The target is a T6SS transcription factor RovC-like DNA binding domain-containing protein from Alphaproteobacteria, possibly one domain of a longer chain.

Target sequence: MGQKTRRRRRMAPALDPKIADAAPWSEGLTDYDLDHLIVYLRLLDARHDNADWREVALVVLRRDAAQDEDLARACWETHLKRAEWMTRKGYKALLAAKIDRTV

The starting design is an 81-residue minibinder made of three helices.

Starting design: MSAKEIKEEKQEEFMAYLKENGNVELDEEEQAIFEEMMRRLERLEEKANGEEMTEEELERMIEIYFIIEIIILYILKQKQQ

A model of the two together, with the target as the first chain:
Amino acid sequence: MGQKTRRRRRMAPALDPKIADAAPWSEGLTDYDLDHLIVYLRLLDARHDNADWREVALVVLRRDAAQDEDLARACWETHLKRAEWMTRKGYKALLAAKIDRTV
Amino acid sequence: MSAKEIKEEKQEEFMAYLKENGNVELDEEEQAIFEEMMRRLERLEEKANGEEMTEEELERMIEIYFIIEIIILYILKQKQQ
Repeated sequence: MGQKTRRRRRMAPALDPKIADAAPWSEGLTDYDLDHLIVYLRLLDARHDNADWREVALVVLRRDAAQDEDLARACWETHLKRAEWMTRKGYKALLAAKIDRTV
Repeated sequence: MSAKEIKEEKQEEFMAYLKENGNVELDEEEQAIFEEMMRRLERLEEKANGEEMTEEELERMIEIYFIIEIIILYILKQKQQ
């Protein structure tokens, strides 16, 4: 069942990807990051607009703080921190990324 | 280095990348996202020029600028060989 992955459906960043409960953290760029660039943009837009984190978690991350506040908050915080990392470290990592498939 | 200086440095790298890699063929979805991202960059520049901003507000706007550039770079790099 789904044992081999040969799926390369889209080359564009995903507009509505699946959201992990917490953003994976790594010292380098991850495939999760590449799949979630639009999410990171929306989080940074919302923070620039001083949006309520509960609304952001619901709308952008599909986590409802009214149902599970701790999960929604952790989801929001970790993805926002990862988005910030992307702007500082991920930019150069993407420019330097080979290119070569193993990184 | 100030936020403005960091933005200027990264913008130079970004523009150089675009000039070197500029004519990749994009499908309709990629093209639409690319064009929207370019429009967002233009609006951010207009907003920055038209308003007084604290250093913190400028830093936040620059983060948005960089993530938009990352999206564009990713689209273009996916087309490279």

It sits against two target helices, one running through Leu34 to His48 and the other through Ala83 to Ala96, and also reaches the loops around Met11 and Ile99. The binder's helix 3 supplies most of the contact. Its Ile64, Ile67, Ile68, Ile70 and Ile71 cover target residues such as Leu37, Leu41, Leu44 and Tyr91, while Tyr74 and Ile75 meet Pro13. Charged pairs frame this greasy center: binder Glu63 with target Arg47, and binder Arg40 with target Asp45. On helix 1, binder Lys10 bonds to target Thr87 and Tyr91, and Glu13 and Tyr17 lie against Leu95. The structures and the binding outcomes described here are all computed; no laboratory measurement of affinity supports them.

The first mutant carries K77V + Q78D, near the end of helix 3, and is predicted to bind worse than the starting design, which remains the reference. Lys77 lies along target Leu94 and Leu95, whereas Val77 has no lasting contact, probably because its side chain is shorter. Gln78 rests on target Met11; Asp78 only grazes Arg10 and Met11. The two mutations are not separated.

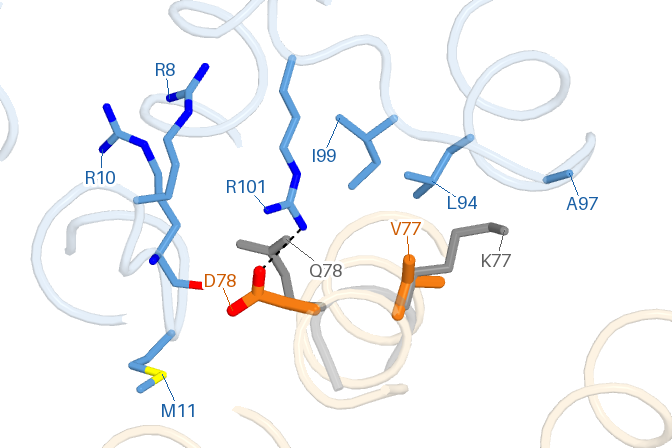
Mutations K77V and Q78D near target residues Arg10, Met11, Leu94 and Ile99, with the old side chains in gray, the new ones in orange and the target in blue. In every panel, a dashed line is a polar contact in that particular model; the text goes by what most predictions agree on, which may be fewer bonds.

The next mutant, M61D + F66A, also changes helix 3. Its predicted affinity is higher, and it becomes the reference. Met61 hardly meets target His48, while Asp61 hydrogen-bonds to it, a polar partnership that plausibly suits this edge. Ala66 still touches target Thr87, as the much larger Phe66 does. Which mutation matters more is unknown.

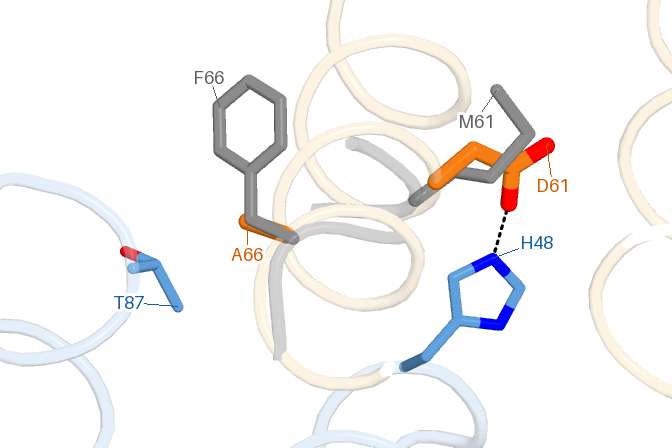
Mutations M61D and F66A beside target residues His48 and Thr87.

E30D + Q78L pairs a helix 2 mutation with one on helix 3, and is disfavored by the calculation; the reference stands. Glu30 covers target Met11 and Ala12, but Asp30 only brushes Ala12, as its shorter side chain might suggest. Gln78 touches Met11 and hydrogen-bonds to its backbone; Leu78 keeps the touch, adds Ala12 and gives up the bond. The loss cannot be assigned to either mutation.

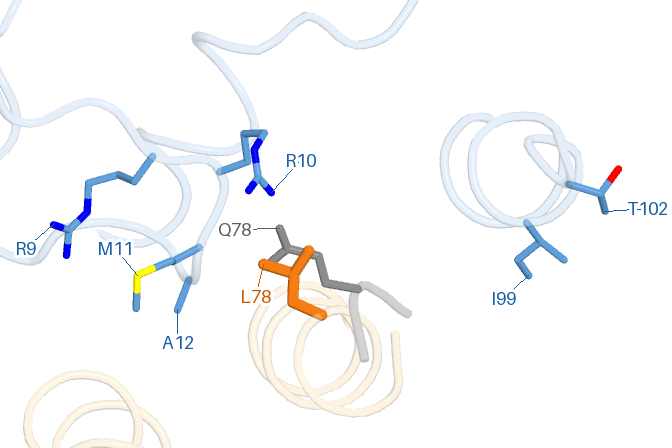
Mutation Q78L beside the target loop containing Arg10, Met11 and Ala12.

With R60K + I67M, both on helix 3, predicted affinity is essentially unchanged, and the reference is kept. Lys60 lies against target His48 just as Arg60 does, and it keeps the positive charge. Met67 still covers Leu41, Leu44 and Met86, gaining Leu37 and Tyr40 while leaving Thr87. One nonpolar side chain replaces another here, which probably explains the tolerance.

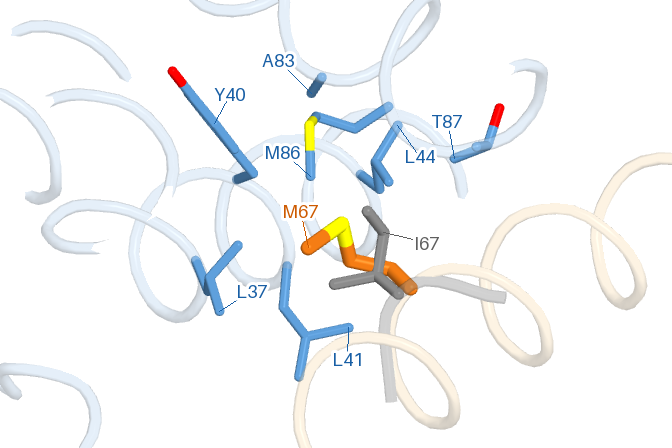
Mutation I67M among target residues Leu37, Leu41, Leu44 and Met86.

Q78N stands alone, and its predicted effect is negative, so the reference does not change. Gln78 contacts target Met11 and bonds to its backbone; Asn78 leaves Met11 for Arg10. The amide is the same but the side chain is shorter, which may put Met11 out of reach. Nearby, binder Tyr74 and Lys77 also lose hydrogen bonds to the target's 95–101 stretch.

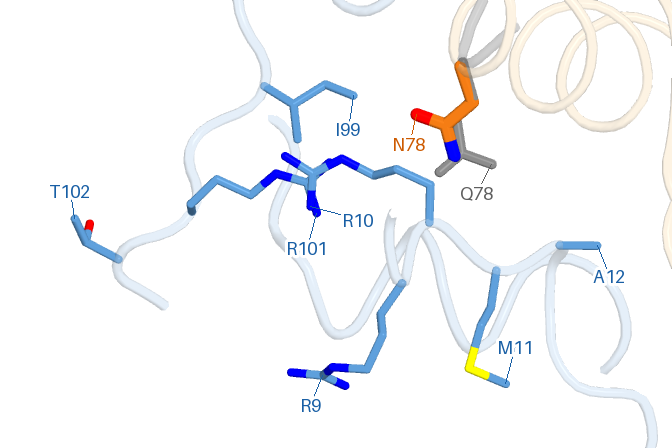
Mutation Q78N near target residues Arg10, Met11 and Ala12.

K47H + I71Y joins the end of helix 2 to the middle of helix 3. The mutant is predicted to bind far worse, and the reference remains. Lys47 makes only slight contact with target His48, but Ile71 is buried against Leu37, Ile38 and Leu41. The model cannot place this mutant reliably, so it offers no new contacts to read. Tyrosine's bulk may be hard to fit at position 71, though the pair leaves this unproven.

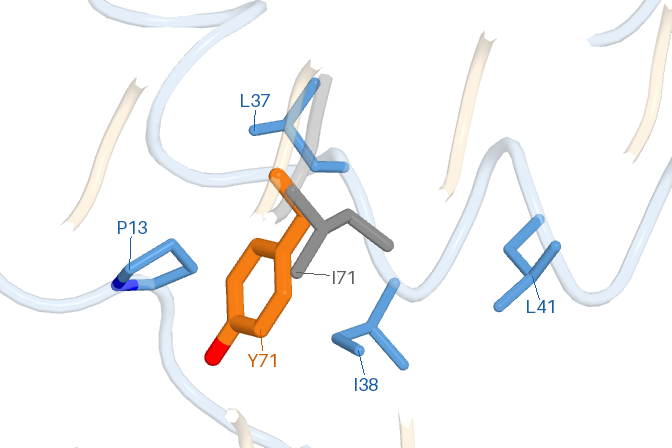
Mutation I71Y facing target residues Leu37, Ile38 and Leu41.

For R60H, predicted affinity decreases, and the reference is retained. Arg60 lies against target His48. His60 keeps that contact, adds Leu44 and hydrogen-bonds to Asp45, yet binder Asp61 loses its bond to His48 and Ile64 its contact with Asp45. The new contacts alone would not foretell the result; the disturbance to these neighbors may outweigh them.

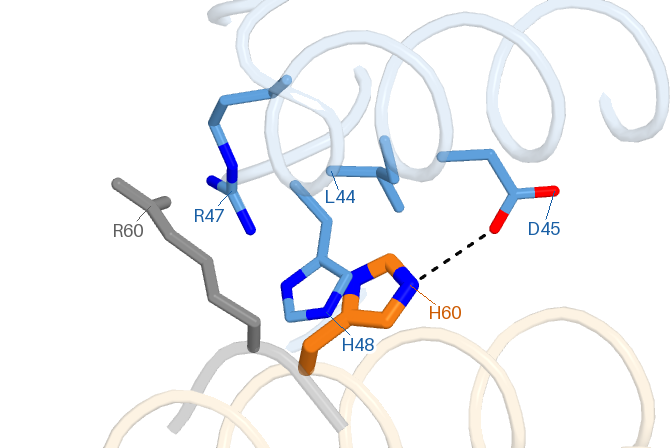
Mutation R60H beside target residues Leu44, Asp45 and His48.

In E30Q, the helix 2 mutation leaves predicted affinity about level, and the reference is not replaced. Glu30 touches target Met11 and Ala12; Gln30 instead hydrogen-bonds to the backbone of Met11. The two side chains are similar in size, so losing the negative charge seems to cost little here.

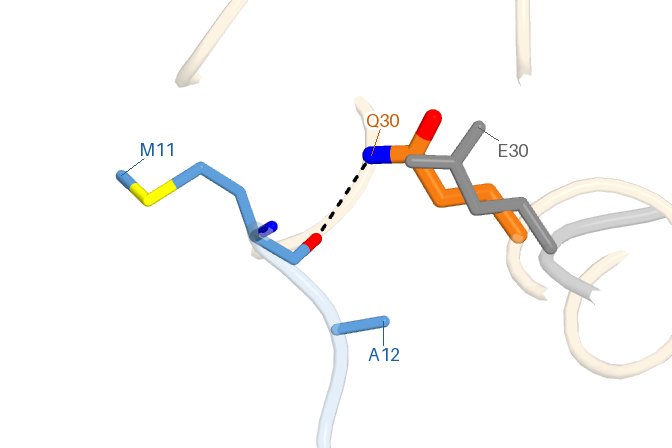
Mutation E30Q beside target residues Met11 and Ala12.

I64Q + I70Y alters two greasy positions on helix 3, and the calculation strongly disfavors it; the reference holds. Ile64 covers target Leu41, Leu44 and Asp45, and Ile70 covers Leu37, Met86, Gly90 and Tyr91. No dependable pose exists for the mutant. Polar glutamine is a likely misfit among leucines, but the larger Tyr70 could be equally to blame.

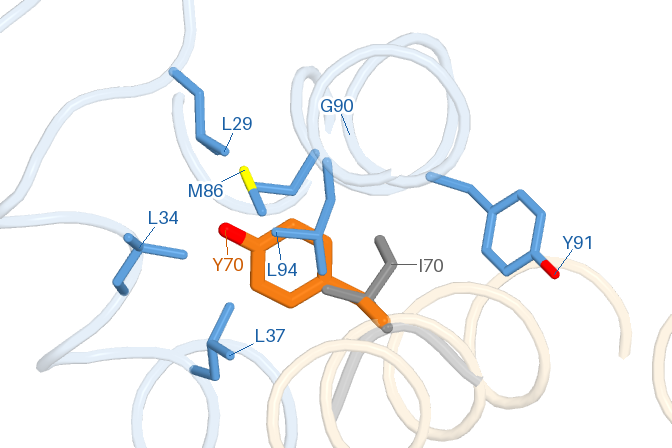
Mutation I70Y near target residues Leu37, Met86 and Tyr91, with the mutant laid onto the earlier design's pose.

A66Q + K79R, again on helix 3, is predicted to bind far worse, leaving the reference in place. Ala66 sits against target Thr87, while Gln66 turns to Tyr91. Lys79 scarcely meets Met11, and Arg79 has no stable contact. Binder Leu73 also loses Tyr91 and Leu94. The bulkier Gln66 may disturb this close-fitting region, but the mutations are not tested apart.

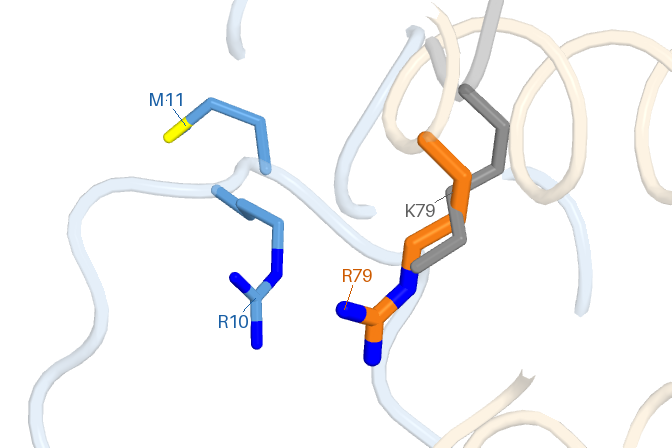
Mutation K79R near target residues Arg10 and Met11.

The mutant I70M + Q78I is favored by the calculation and becomes the new reference. Met70 keeps all of Ile70's contacts, with Leu37, Met86, Gly90 and Tyr91, and adds Leu94, perhaps because its side chain is longer. Ile78 still touches Met11 but drops the hydrogen bond to its backbone. Elsewhere, Lys10's backbone bonds to Tyr91 and Glu69 gains a bond to the same residue. The credit stays shared.

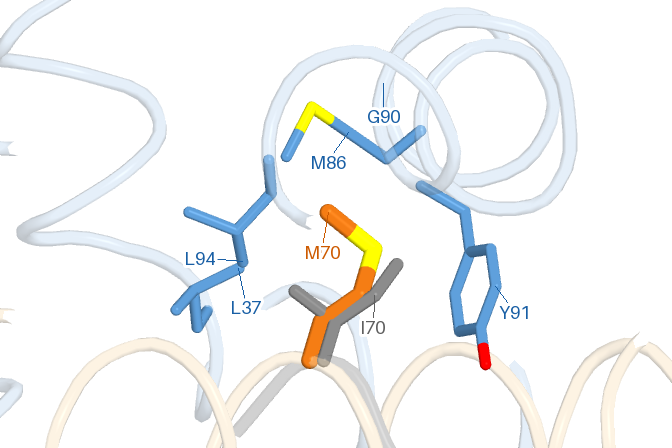
Mutation I70M among target residues Leu37, Met86, Tyr91 and Leu94.

D27F lies in the loop before helix 2, and its predicted effect is strongly negative; the reference is unchanged. Asp27 has no lasting target contact, whereas Phe27 lands on target Arg7. Meanwhile Lys10 loses its hydrogen bonds to Thr87 and Tyr91, and Glu13 leaves Leu95. An aromatic ring in place of a small charged residue may upset how helix 1 sits.

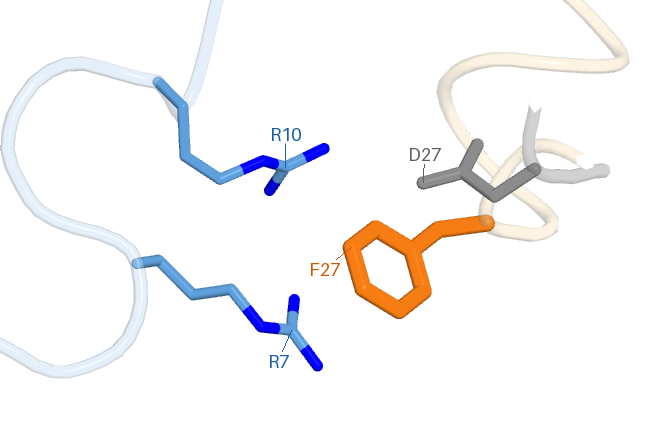
Mutation D27F near target residues Arg7 and Arg10.

D27S + Q81N returns to that loop and adds the chain's last residue. Predicted affinity is much lower, so the reference stays. Neither Ser27 nor Asn81 holds a steady target contact; before, Asp27 has none and Gln81 only grazes Ile99. The same helix 1 contacts of Lys10 and Glu13 disappear. Direct contacts at the mutated positions do not explain so large a drop.

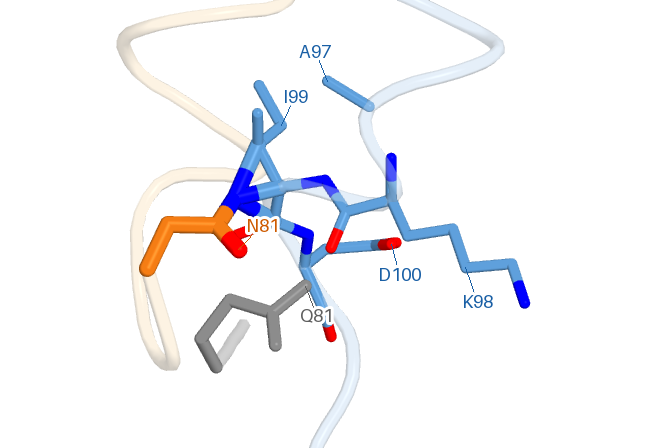
Mutation Q81N near target residues Ala97, Ile99 and Asp100, with the old binder laid onto the new pose.

In the I71N mutant, predicted affinity falls, and the reference is kept. Ile71 covers target Leu37, Ile38 and Leu41. Asn71 loses Leu41 but hydrogen-bonds to the backbone of Leu37 and Ile38. A polar side chain is probably a poor exchange on so greasy a surface, even with these bonds. Lys10's contacts with Thr87 and Tyr91 vanish too.

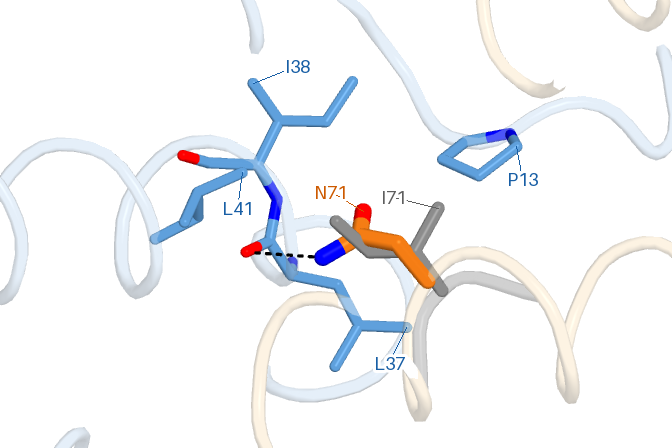
Mutation I71N facing target residues Leu37, Ile38 and Leu41.

F34V, on helix 2, is predicted to bind better, and it takes over as the reference. Neither Phe34 nor Val34 makes steady contact with the target. Binder Arg60 now touches Arg47, and Ile75 reaches Ala12, but these small shifts do not clearly account for the gain.

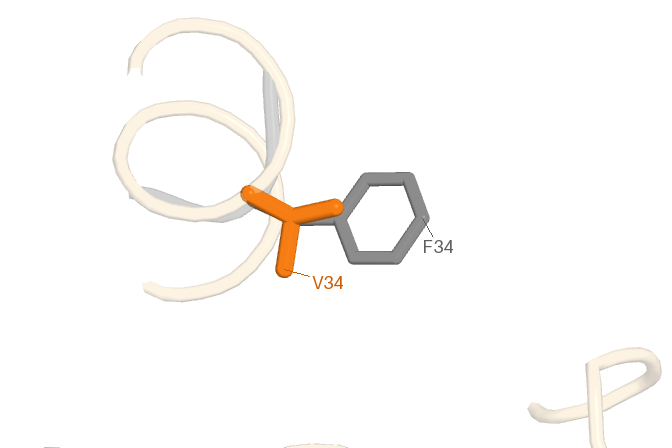
Mutation F34V on helix 2, where no target residue is close enough to be drawn.

R60K + I72V gives a mutant with predicted affinity about equal to the reference, which is retained. Arg60 lies against target Arg47 despite their like charges; Lys60 only skims His48. Position 72 has no steady target contact with either side chain. Keeping the positive charge at 60 may be enough to preserve the balance.

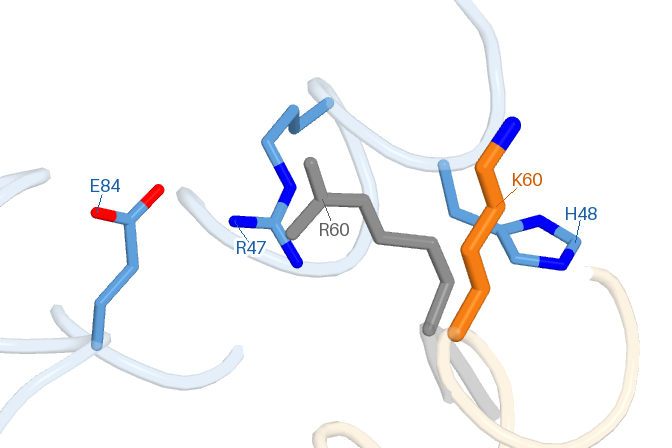
Mutation R60K near target residues Arg47, His48 and Glu84.

The best design overall is therefore the F34V mutant, which also carries M61D, F66A, I70M and Q78I. It is predicted to bind far better than the starting design.

Final design: MSAKEIKEEKQEEFMAYLKENGNVELDEEEQAIVEEMMRRLERLEEKANGEEMTEEELERDIEIYAIIEMIILYILKIKQQ

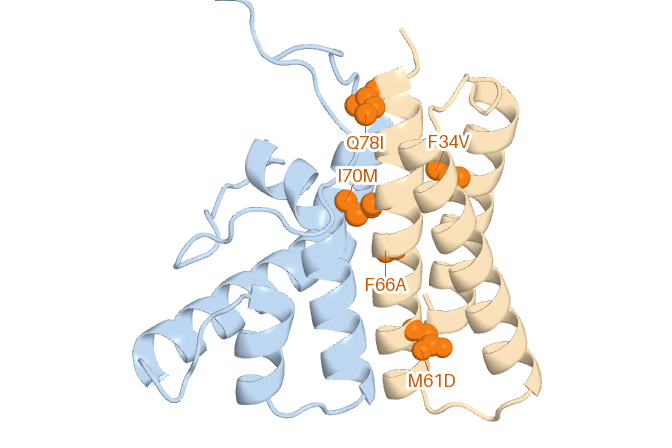
The whole final complex, with the target in pale blue, the binder in pale orange and the side chains that differ from the start shown as orange spheres.

What the predictions favor is a binder helix with a continuous nonpolar face against target Leu37, Leu41, Leu44, Met86 and Tyr91. Positions 64, 67, 68, 70 and 71 carry that face. Methionine is tolerated at 67 and appears in a favored pair at 70. At 71, isoleucine is preferred to asparagine, and tyrosine fails in a pair; glutamine at 64 and tyrosine at 70 fail together, so each remains only suspect. At 66, small alanine belongs to a favored pair and glutamine to a poor one.

Around this center, charge and polarity have their place. Asp61 meets His48 in the final model, while Glu63 and Arg40 pair with Arg47 and Asp45, though those two are never varied. Position 60 accepts arginine or lysine but not histidine. At 30, glutamine serves as well as glutamate. Lys77 is best left long, although its only replacement comes in a pair. Position 78 needs reach toward Met11: asparagine is disfavored on its own, isoleucine succeeds in one pair and leucine fails in another, so greasiness alone is no guarantee. Finally, a residue far from the target is not free to change. Asp27 is best kept, since phenylalanine there is strongly disfavored, while valine at 34 helps for reasons the contacts do not show.